The target is DCXR from Bugula neritina.

Target sequence: MGVAYGMSKAALDQFTRSLALDLAPKQVRVNSVNPGFTKTSIFEGIMPKEDVPGFLDSVATIYPLRKVGQPEEVAKAIAFLASSESSFSTGVLLECDGGVHMNTKVVP

Starting nanobody, numbered sequentially along the chain: QVQLVESGGGLVQAGGSLRLSCAASGFTGPIYYMAWYRQAPGKEREWVAAISVPYGDAKYADSVKGRFTISRDNAKNTVYLQMNSLKPEDTAVYYCYVLSDGHYWGQGTQVTVSA

Modelled complex:
């Protein structure tokens, strides 16, 4: 029987909130970024290289923003939440996913 | 918990058919791509066929075009590989692969095609 394991989004979200509460008295902030599908070179090892552009185009169609994310778009969200520019934010669960979490036709 | 459950492998004579299934469960985000790979003894894992979400576009390696058909039951997150006109060179362990919030591989199912 094949088995694959990973932490669910709900578990990560609850872990983030619980840890943020525990560490707040020590002035440590805890935040998370939930990225959507992000363009990376890793897909070239998964599918034939010639199929990648068409695949990315088809994935983009399920995103309200009509694009896949770029690594730097997610990195900017992470940098903001890690920086002093967000000093009054802790326990943040930031969707950085082009809105796909709201598309009930592809999210269970 | 994410689970990939493969089934349908076995021993078959050349010219025969098998249908592989891979049931994917426990995903909380979109499934973008489902594929079958195979690995024969002493060889590298080889991409065989894939289907993309949302449109269900099917793609095939040249070695299996016209003989294999991939399909998906979107309601059940299950992908199938119908393998017809099997040849001894199709003998391999077949792995289910799913791309979602990460890369997920099944444990594989053995297909053996005797001459």
């Amino acid at each position: 029987m094949g088995v694959a394991y990973g932490m669910s989004k709900a578990a990560l979200d609850q872990f983030t909130r619980s840890l943020a509460l525990d560490l707040a008295p020590k002035q440590v902030r805890v935040n998370s970024v939930n990225p959507g599908f992000t363009k990376t070179s890793i897909f070239e090892g998964i599918m034939p290289k010639e199929d990648v552009p068409g695949f990315l185009d088809s994935v983009a169609t399920i995103y309200p923003l009509r694009k896949v994310g770029q690594p730097e778009e997610v990195a900017k969200a992470i940098a903001f939440l890690a920086s002093s520019e967000s000093s009054f934010s802790t326990g943040v669960l930031l969707e950085c996913d082009g809105g796909v979490h709201m598309n009930t036709k592809v999210v269970p | 918990q994410v689970q990939l459950v493969e089934s349908g492998g076995g021993l078959v004579q050349a010219g025969g058919s098998l249908r592989l299934s891979c049931a994917a469960s426990g995903f909380t985000g979109p499934i973008y791509y489902m594929a079958w790979y195979r690995q024969a003894p002493g060889k590298e894992r080889e991409w065989v066929a894939a289907i993309s979400v949302p449109y269900g576009d099917a793609k095939y390696a040249d070695s299996v075009k016209g003989r294999f058909t991939i399909s998906r039951d979107n309601a059940k997150n299950t992908v199938y590989l119908q393998m017809n006109s099997l040849k001894p060179e199709d003998t391999a362990v077949y792995y289910c692969y799913v791309l979602s919030d990460g890369h997920y591989w099944g444990q594989g199912t053995q297909v053996t095609v005797s001459a």

Every structure and binding effect described here is predicted by computation, not measured.

## Round 1: Y32K/Y97A

The binder's Tyr32, in CDR1, packs against the target's Phe37, Phe55, Val59, Ile62 and Tyr63, and hydrogen-bonds to Tyr63. Tyr97, in CDR3, rests on the target's Ile46. With Y32K/Y97A, the binder is predicted to hold the target far less firmly. No reliable pose emerges. Putting a charge in a greasy pocket and removing a ring from Ile46 could each be responsible.

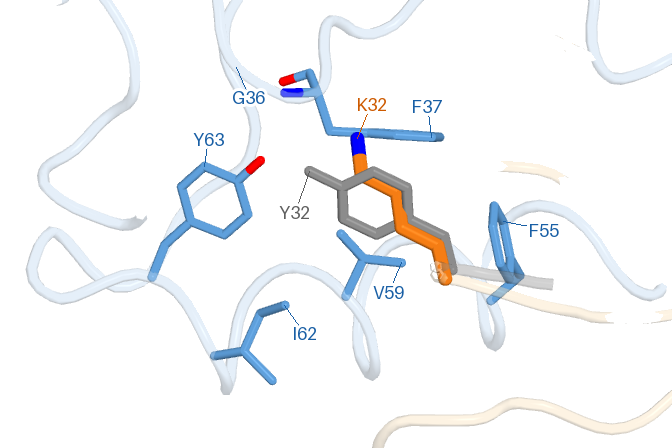
Y32K on the earlier pose near the target's Phe37, Phe55 and Tyr63, with the old side chain gray, the new one orange and target residues blue. Throughout, dashed lines are the polar contacts of just the one model drawn; the discussion ignores those that don't recur across predictions.

## Round 2: Y33T

Tyr33, in CDR1, lies against the target's Ile46, Met47 and Phe55. For the Y33T variant, we'd expect much weaker binding than for the template (the best design so far). The complex has no convincing pose. Threonine is probably too short to cover this hydrophobic patch.

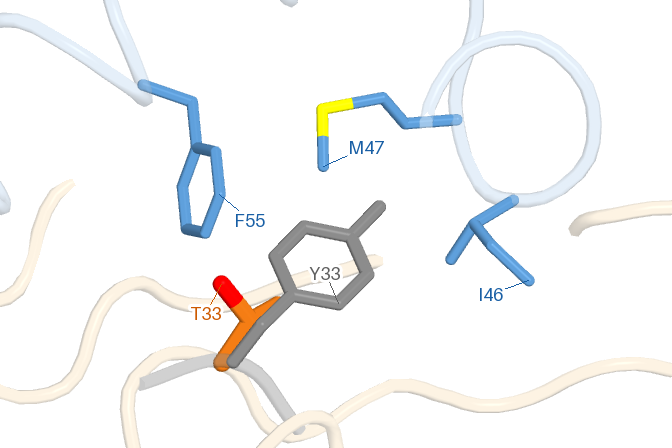
Y33T on the earlier pose, with the target's Ile46, Met47 and Phe55.

## Round 3: P30I/Y32M

Pro30, in CDR1, sits on the target's Val106 and Val107, while Tyr32 fills its pocket. The computed result for P30I/Y32M is weaker binding. The binder docks differently, with Ile30 on the target's Thr104 and Lys105, and Met32 keeping only Phe37. Losing either ring may unseat CDR1.

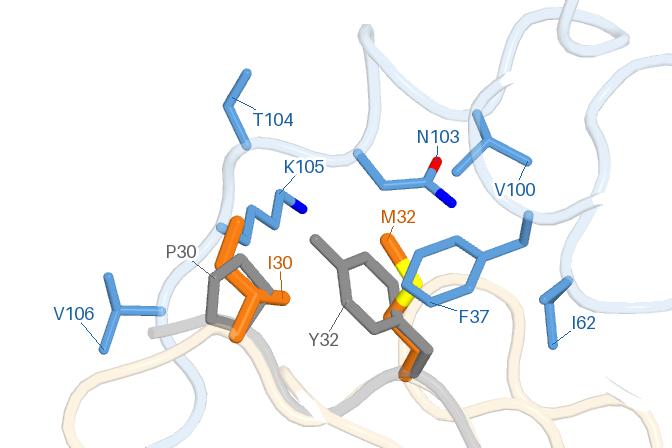
P30I/Y32M with the old binder laid onto the new pose, near the target's Phe37, Thr104 and Lys105.

## Round 4: Y32S/L99M

Leu99, in CDR3, contacts the target's Phe37, Phe43 and Phe55, sharing Phe37 and Phe55 with Tyr32. In simulations, Y32S/L99M is predicted to bind far less favorably than the template, and its placement is uncertain. Serine would leave the pocket largely empty, and methionine is floppier than leucine, but their effects can't be separated.

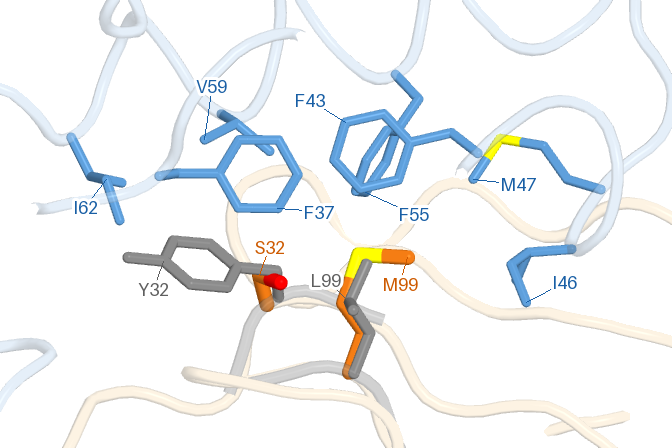
Y32S/L99M on the earlier pose, with the target's Phe37, Phe43 and Phe55.

## Round 5: L99F

Now Leu99 changes alone, amid the same target phenylalanines. Should L99F be made, recognition of the target is predicted to deteriorate sharply. No dependable pose is found. Phenylalanine is still hydrophobic, so the likely problem is fitting a larger, flat ring into a space that suits leucine.

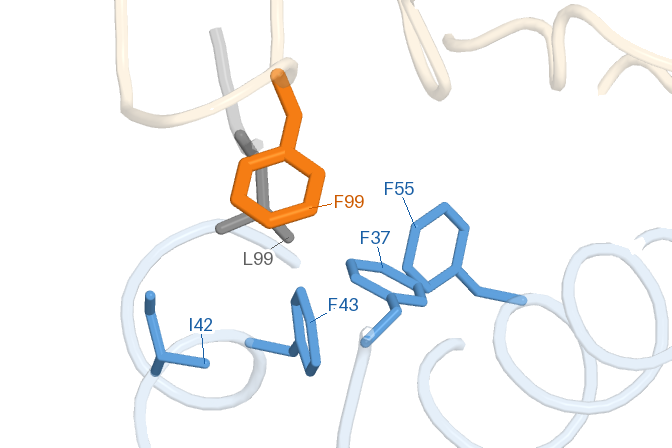
L99F beside the target's Phe37, Ile42, Phe43 and Phe55.

## Round 6: P30F/Y33M

Pro30 contacts the target's Val106 and Val107, and Tyr33 covers the Ile46 patch. With P30F/Y33M, the modelled binder holds the target less firmly. The pose shifts: Phe30 meets the target's Asn103, Thr104 and Val107, and Met33 moves to Ser58. Extra bulk at 30 or poorer coverage at 33 could explain the move.

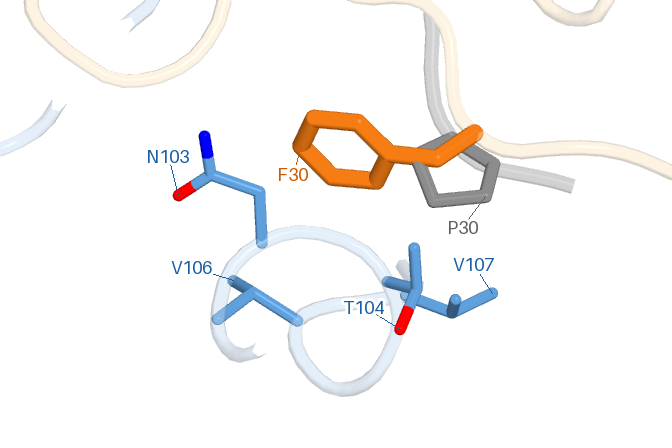
P30F with the old binder laid onto the new pose, near the target's Asn103, Thr104 and Val107.

## Round 7: G29P

Gly29, in CDR1, only grazes the target's Val106 and Pro108. We'd expect G29P to bind more weakly than the template. Pro29 makes no lasting contact, and the binder's Tyr55 stops packing on the target's Thr61. Proline may forbid a backbone shape that glycine allows, slightly repositioning the binder.

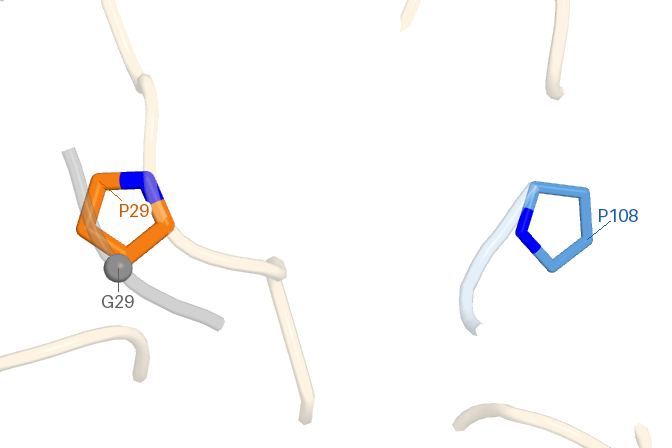
G29P near the target's Pro108.

## Round 8: V53T

Val53, in CDR2, brushes Ser58 on a target helix. The computation for V53T gives tighter binding, and this variant becomes the template. Thr53 lightly touches the target's Ser58 and Val59. It swaps a methyl for a hydroxyl in much the same shape, but these faint contacts don't explain the gain.

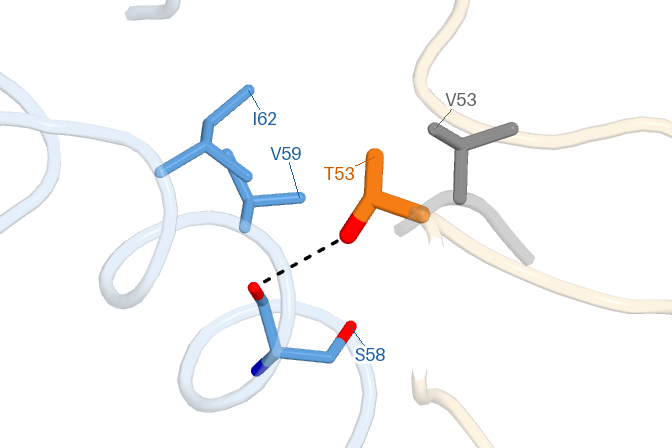
V53T with the target's Ser58, Val59 and Ile62.

## Round 9: P54I

In the new template, CDR2's Pro54 just skims the target's Ile62. The P54I variant is predicted to bind less favorably. Ile54 does pack on the target's Ser58 and Ile62, so added contact isn't sufficient. Proline's restraint on the loop may be worth more here.

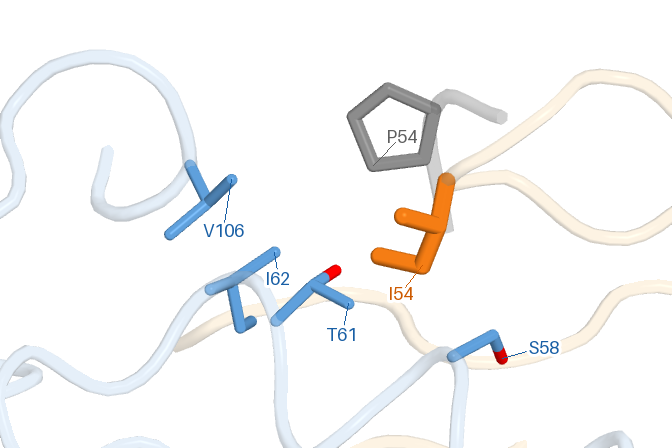
P54I with the target's Ser58, Thr61 and Ile62.

## Round 10: S52E

Ser52, in CDR2, packs on the target's Phe55 and hydrogen-bonds to its Ser58. With S52E, predicted recognition continues about unaltered, so the template stays. Glu52 keeps Phe55 but loses the hydrogen bond and brings its negative charge near the target's Asp51, which the binder's Lys59 no longer contacts. Meanwhile, Thr53's backbone hydrogen-bonds to Ser58 and Pro54 packs there, perhaps offsetting the losses.

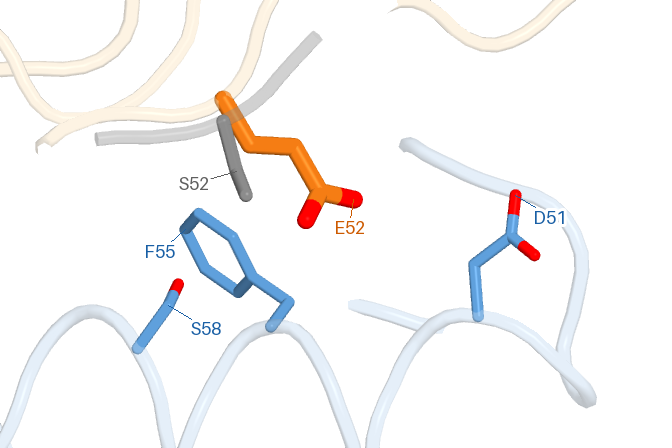
S52E with the target's Asp51, Phe55 and Ser58.

## Round 11: Y32F/T53S

Tyr32 hydrogen-bonds to the target's Tyr63 from its pocket, and Thr53 brushes the target's Ser58 and Val59. With Y32F/T53S, the binder is predicted to hold on less firmly. Phe32 retains the pocket contacts except those with Tyr63, and Ser53 grazes only Ser58. The missing tyrosine hydroxyl is a plausible cause, though T53S may contribute.

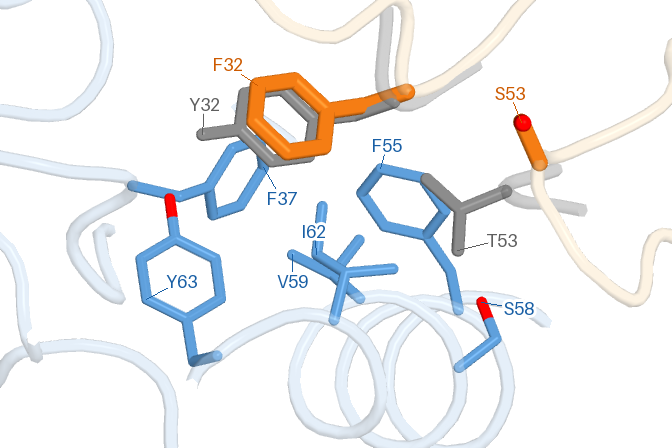
Y32F/T53S with the target's Phe37, Phe55, Ser58 and Tyr63.

## Round 12: T28D/Y55T

Thr28, in CDR1, lightly touches the target's Val107 and Pro108. Tyr55, in CDR2, has no stable contact in this template. For T28D/Y55T, we'd expect stronger binding, and both substitutions are carried forward. Asp28 now also grazes the target's Ser8 and Lys9, while Thr55 and Pro54 pack on its Ser58. Attraction to Lys9 could help, as could a smaller residue letting CDR2 settle against the helix, but neither substitution is isolated.

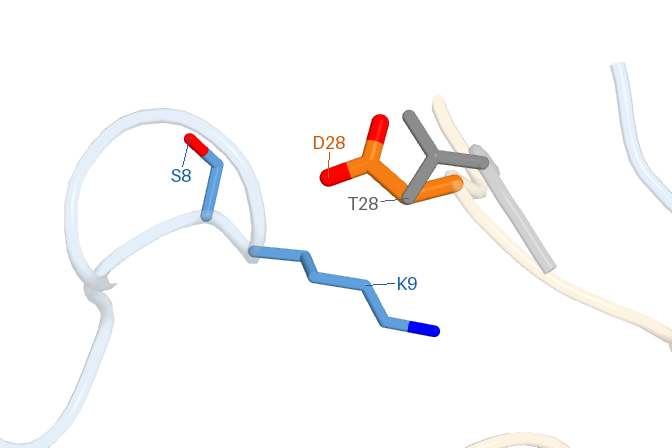
T28D near the target's Ser8 and Lys9.

## Round 13: Y33K/T55Y

Tyr33 covers the target's Ile46, Met47 and Phe55, and Thr55 rests on its Ser58. Computed binding for Y33K/T55Y is far weaker, with no trustworthy pose. Earlier templates docked with Tyr55, so suspicion falls mainly on placing a charged lysine against the hydrophobic patch.

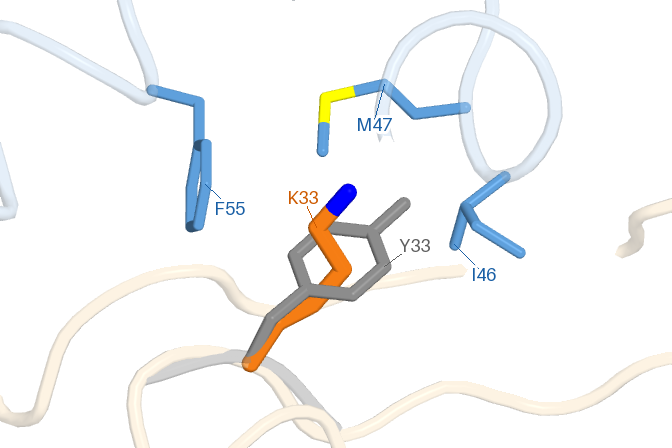
Y33K on the earlier pose, with the target's Ile46, Met47 and Phe55.

## Round 14: P30Q

Pro30 now packs on the target's Ile62 as well as Val106 and Val107. In simulations of the complex, P30Q is predicted to bind less favorably than the template. Gln30 keeps only Ile62. A compact, rigid ring seems to suit these valines better than a flexible polar chain, consistent with the altered poses of variants carrying bulkier Ile30 or Phe30.

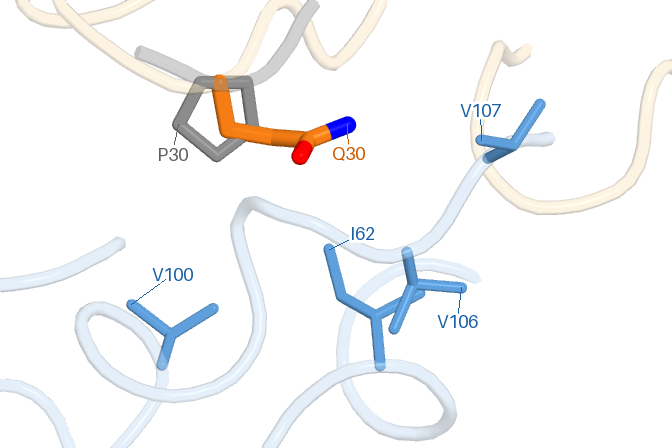
P30Q with the target's Ile62, Val106 and Val107.

## Round 15: F27W

Phe27, in CDR1, makes only glancing contact with the target's Pro108. Should F27W be made, we predict poorer recognition. Trp27 finds no steady partner, and the binder's Pro30 and His103 lose the target's Val107 and Ile46, respectively. The larger ring may disturb how the binder's own loops pack.

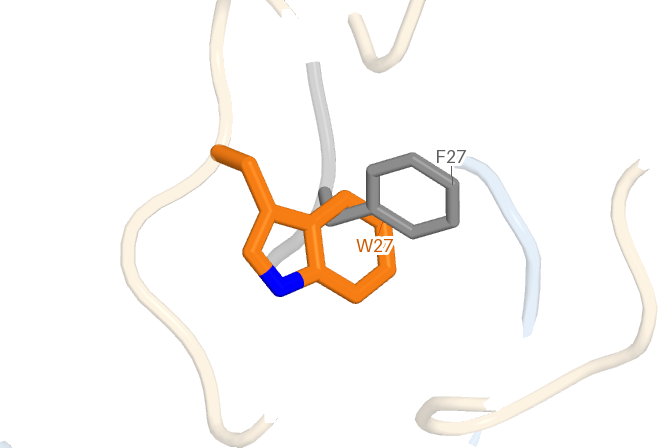
F27W, with no target residue close enough to be drawn.

## Round 16: P54I

This substitution returns in a template where Pro54 packs on the target's Ser58 and Ile62. With P54I, the modelled binder holds the target about as firmly, and Pro54 stays. Ile54 adds the target's Val59, and the binder's Lys59 forms a salt bridge with Asp51. However, the target's Ser58 loses its hydrogen bond from Ser52 and its packing from Thr55. These changes may cancel, and the contrast with round 9 suggests that context matters.

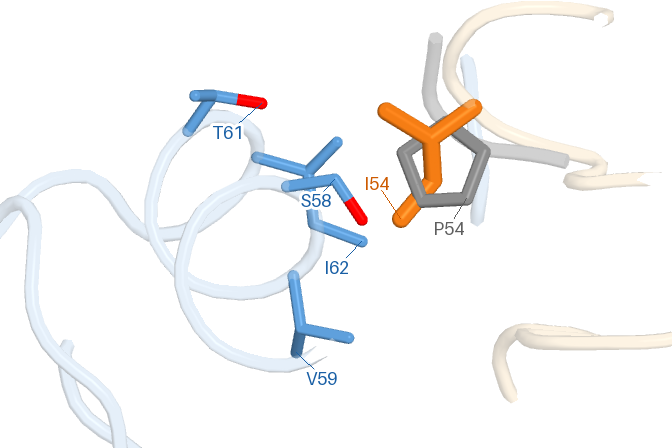
P54I with the target's Ser58, Val59 and Ile62.

## Round 17: T53V

Thr53 has no persistent target contact in this template, and T53V restores the starting residue. We'd expect this variant to bind more strongly, so it becomes the template. Val53 has no persistent contact either, but Thr55 gains backbone and side-chain hydrogen bonds to the target's Ser58, while Ser52 loses its own. Position 53 probably acts through loop shape, with threonine favored in the earlier background and valine alongside Asp28 and Thr55.

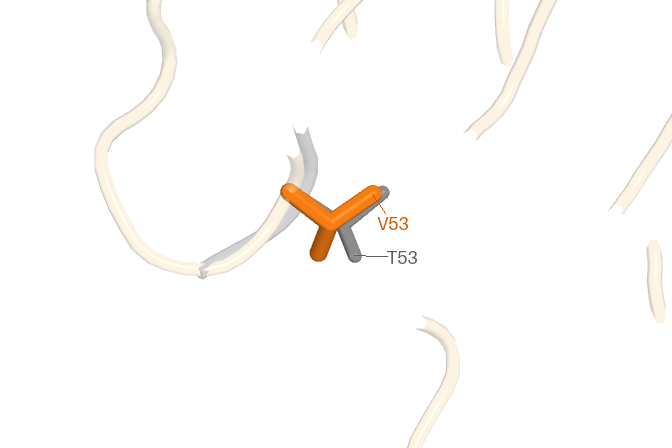
T53V, with no target residue near enough to be drawn.

## Round 18: S52E

Ser52 now only brushes the target's Phe55 and Ser58. Computed binding for S52E is again about unaltered, and serine stays. Glu52 packs on Phe55, but Thr55 loses its backbone hydrogen bond to Ser58, in what looks like an even trade.

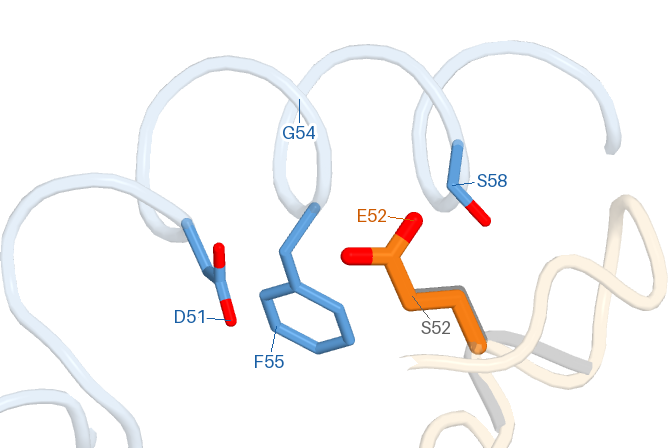
S52E with the target's Asp51, Phe55 and Ser58.

## Round 19: Y33M

Tyr33, still on the target's Ile46, Met47 and Phe55, is changed alone. The Y33M variant is predicted to bind far less favorably than the template. Met33 keeps Met47 and Phe55 but loses Ile46, against which the binder's Tyr37 now packs. Tyr32 also loses Phe55, and Thr55 loses its hydrogen bonds to Ser58. Together with the threonine and lysine variants, this suggests that a broad ring here supports the wider interface.

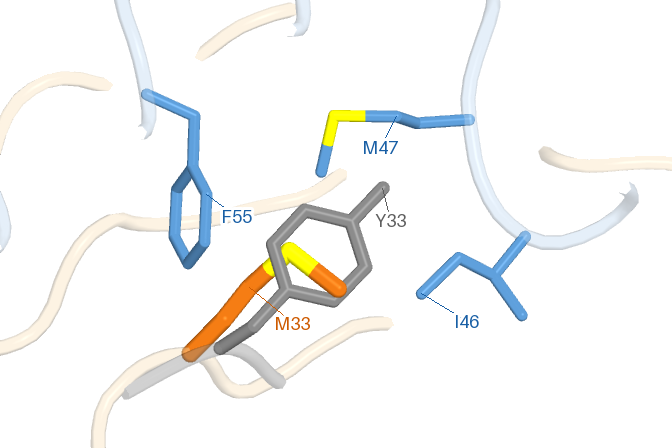
Y33M with the target's Ile46, Met47 and Phe55.

## What the predictions favor

The best design is the round 17 template, which differs from the start by T28D/Y55T. Its predicted binding is far better than the starting nanobody's, with moderate confidence in the modelled interface.

Final sequence: QVQLVESGGGLVQAGGSLRLSCAASGFDGPIYYMAWYRQAPGKEREWVAAISVPTGDAKYADSVKGRFTISRDNAKNTVYLQMNSLKPEDTAVYYCYVLSDGHYWGQGTQVTVSA

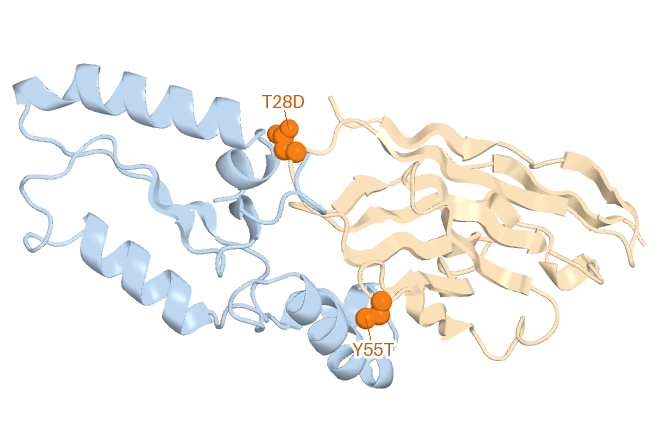
The final complex, with the target pale blue, the binder pale orange and side chains that differ from the start as orange spheres.

The predictions favor a closely fitted hydrophobic core: the binder's Tyr33 across the target's Ile46, Met47 and Phe55, Leu99 among its phenylalanines, and compact Pro30 on its Val106 and Val107. Tyr32 supplies a ring for the pocket and a hydroxyl for the target's Tyr63, although it is never changed alone.

Around that core, the binder's Tyr37, Tyr97 and His103 engage the target's Ile46, while the binder's Trp47 and Lys59 meet the target's Pro48 and Asp51, respectively. These contacts are modelled but not tested individually.

The gains come at the rim, where the predictions favor Asp28 near the target's Lys9 together with small, hydrogen-bonding Thr55 on its Ser58. Position 52 tolerates serine or glutamate, position 53's preference depends on context, and isoleucine offers no advantage over Pro54. The predictions argue against shrinking or charging the core tyrosines, enlarging Leu99 or Phe27, replacing Pro30 with longer side chains, or putting proline at 29.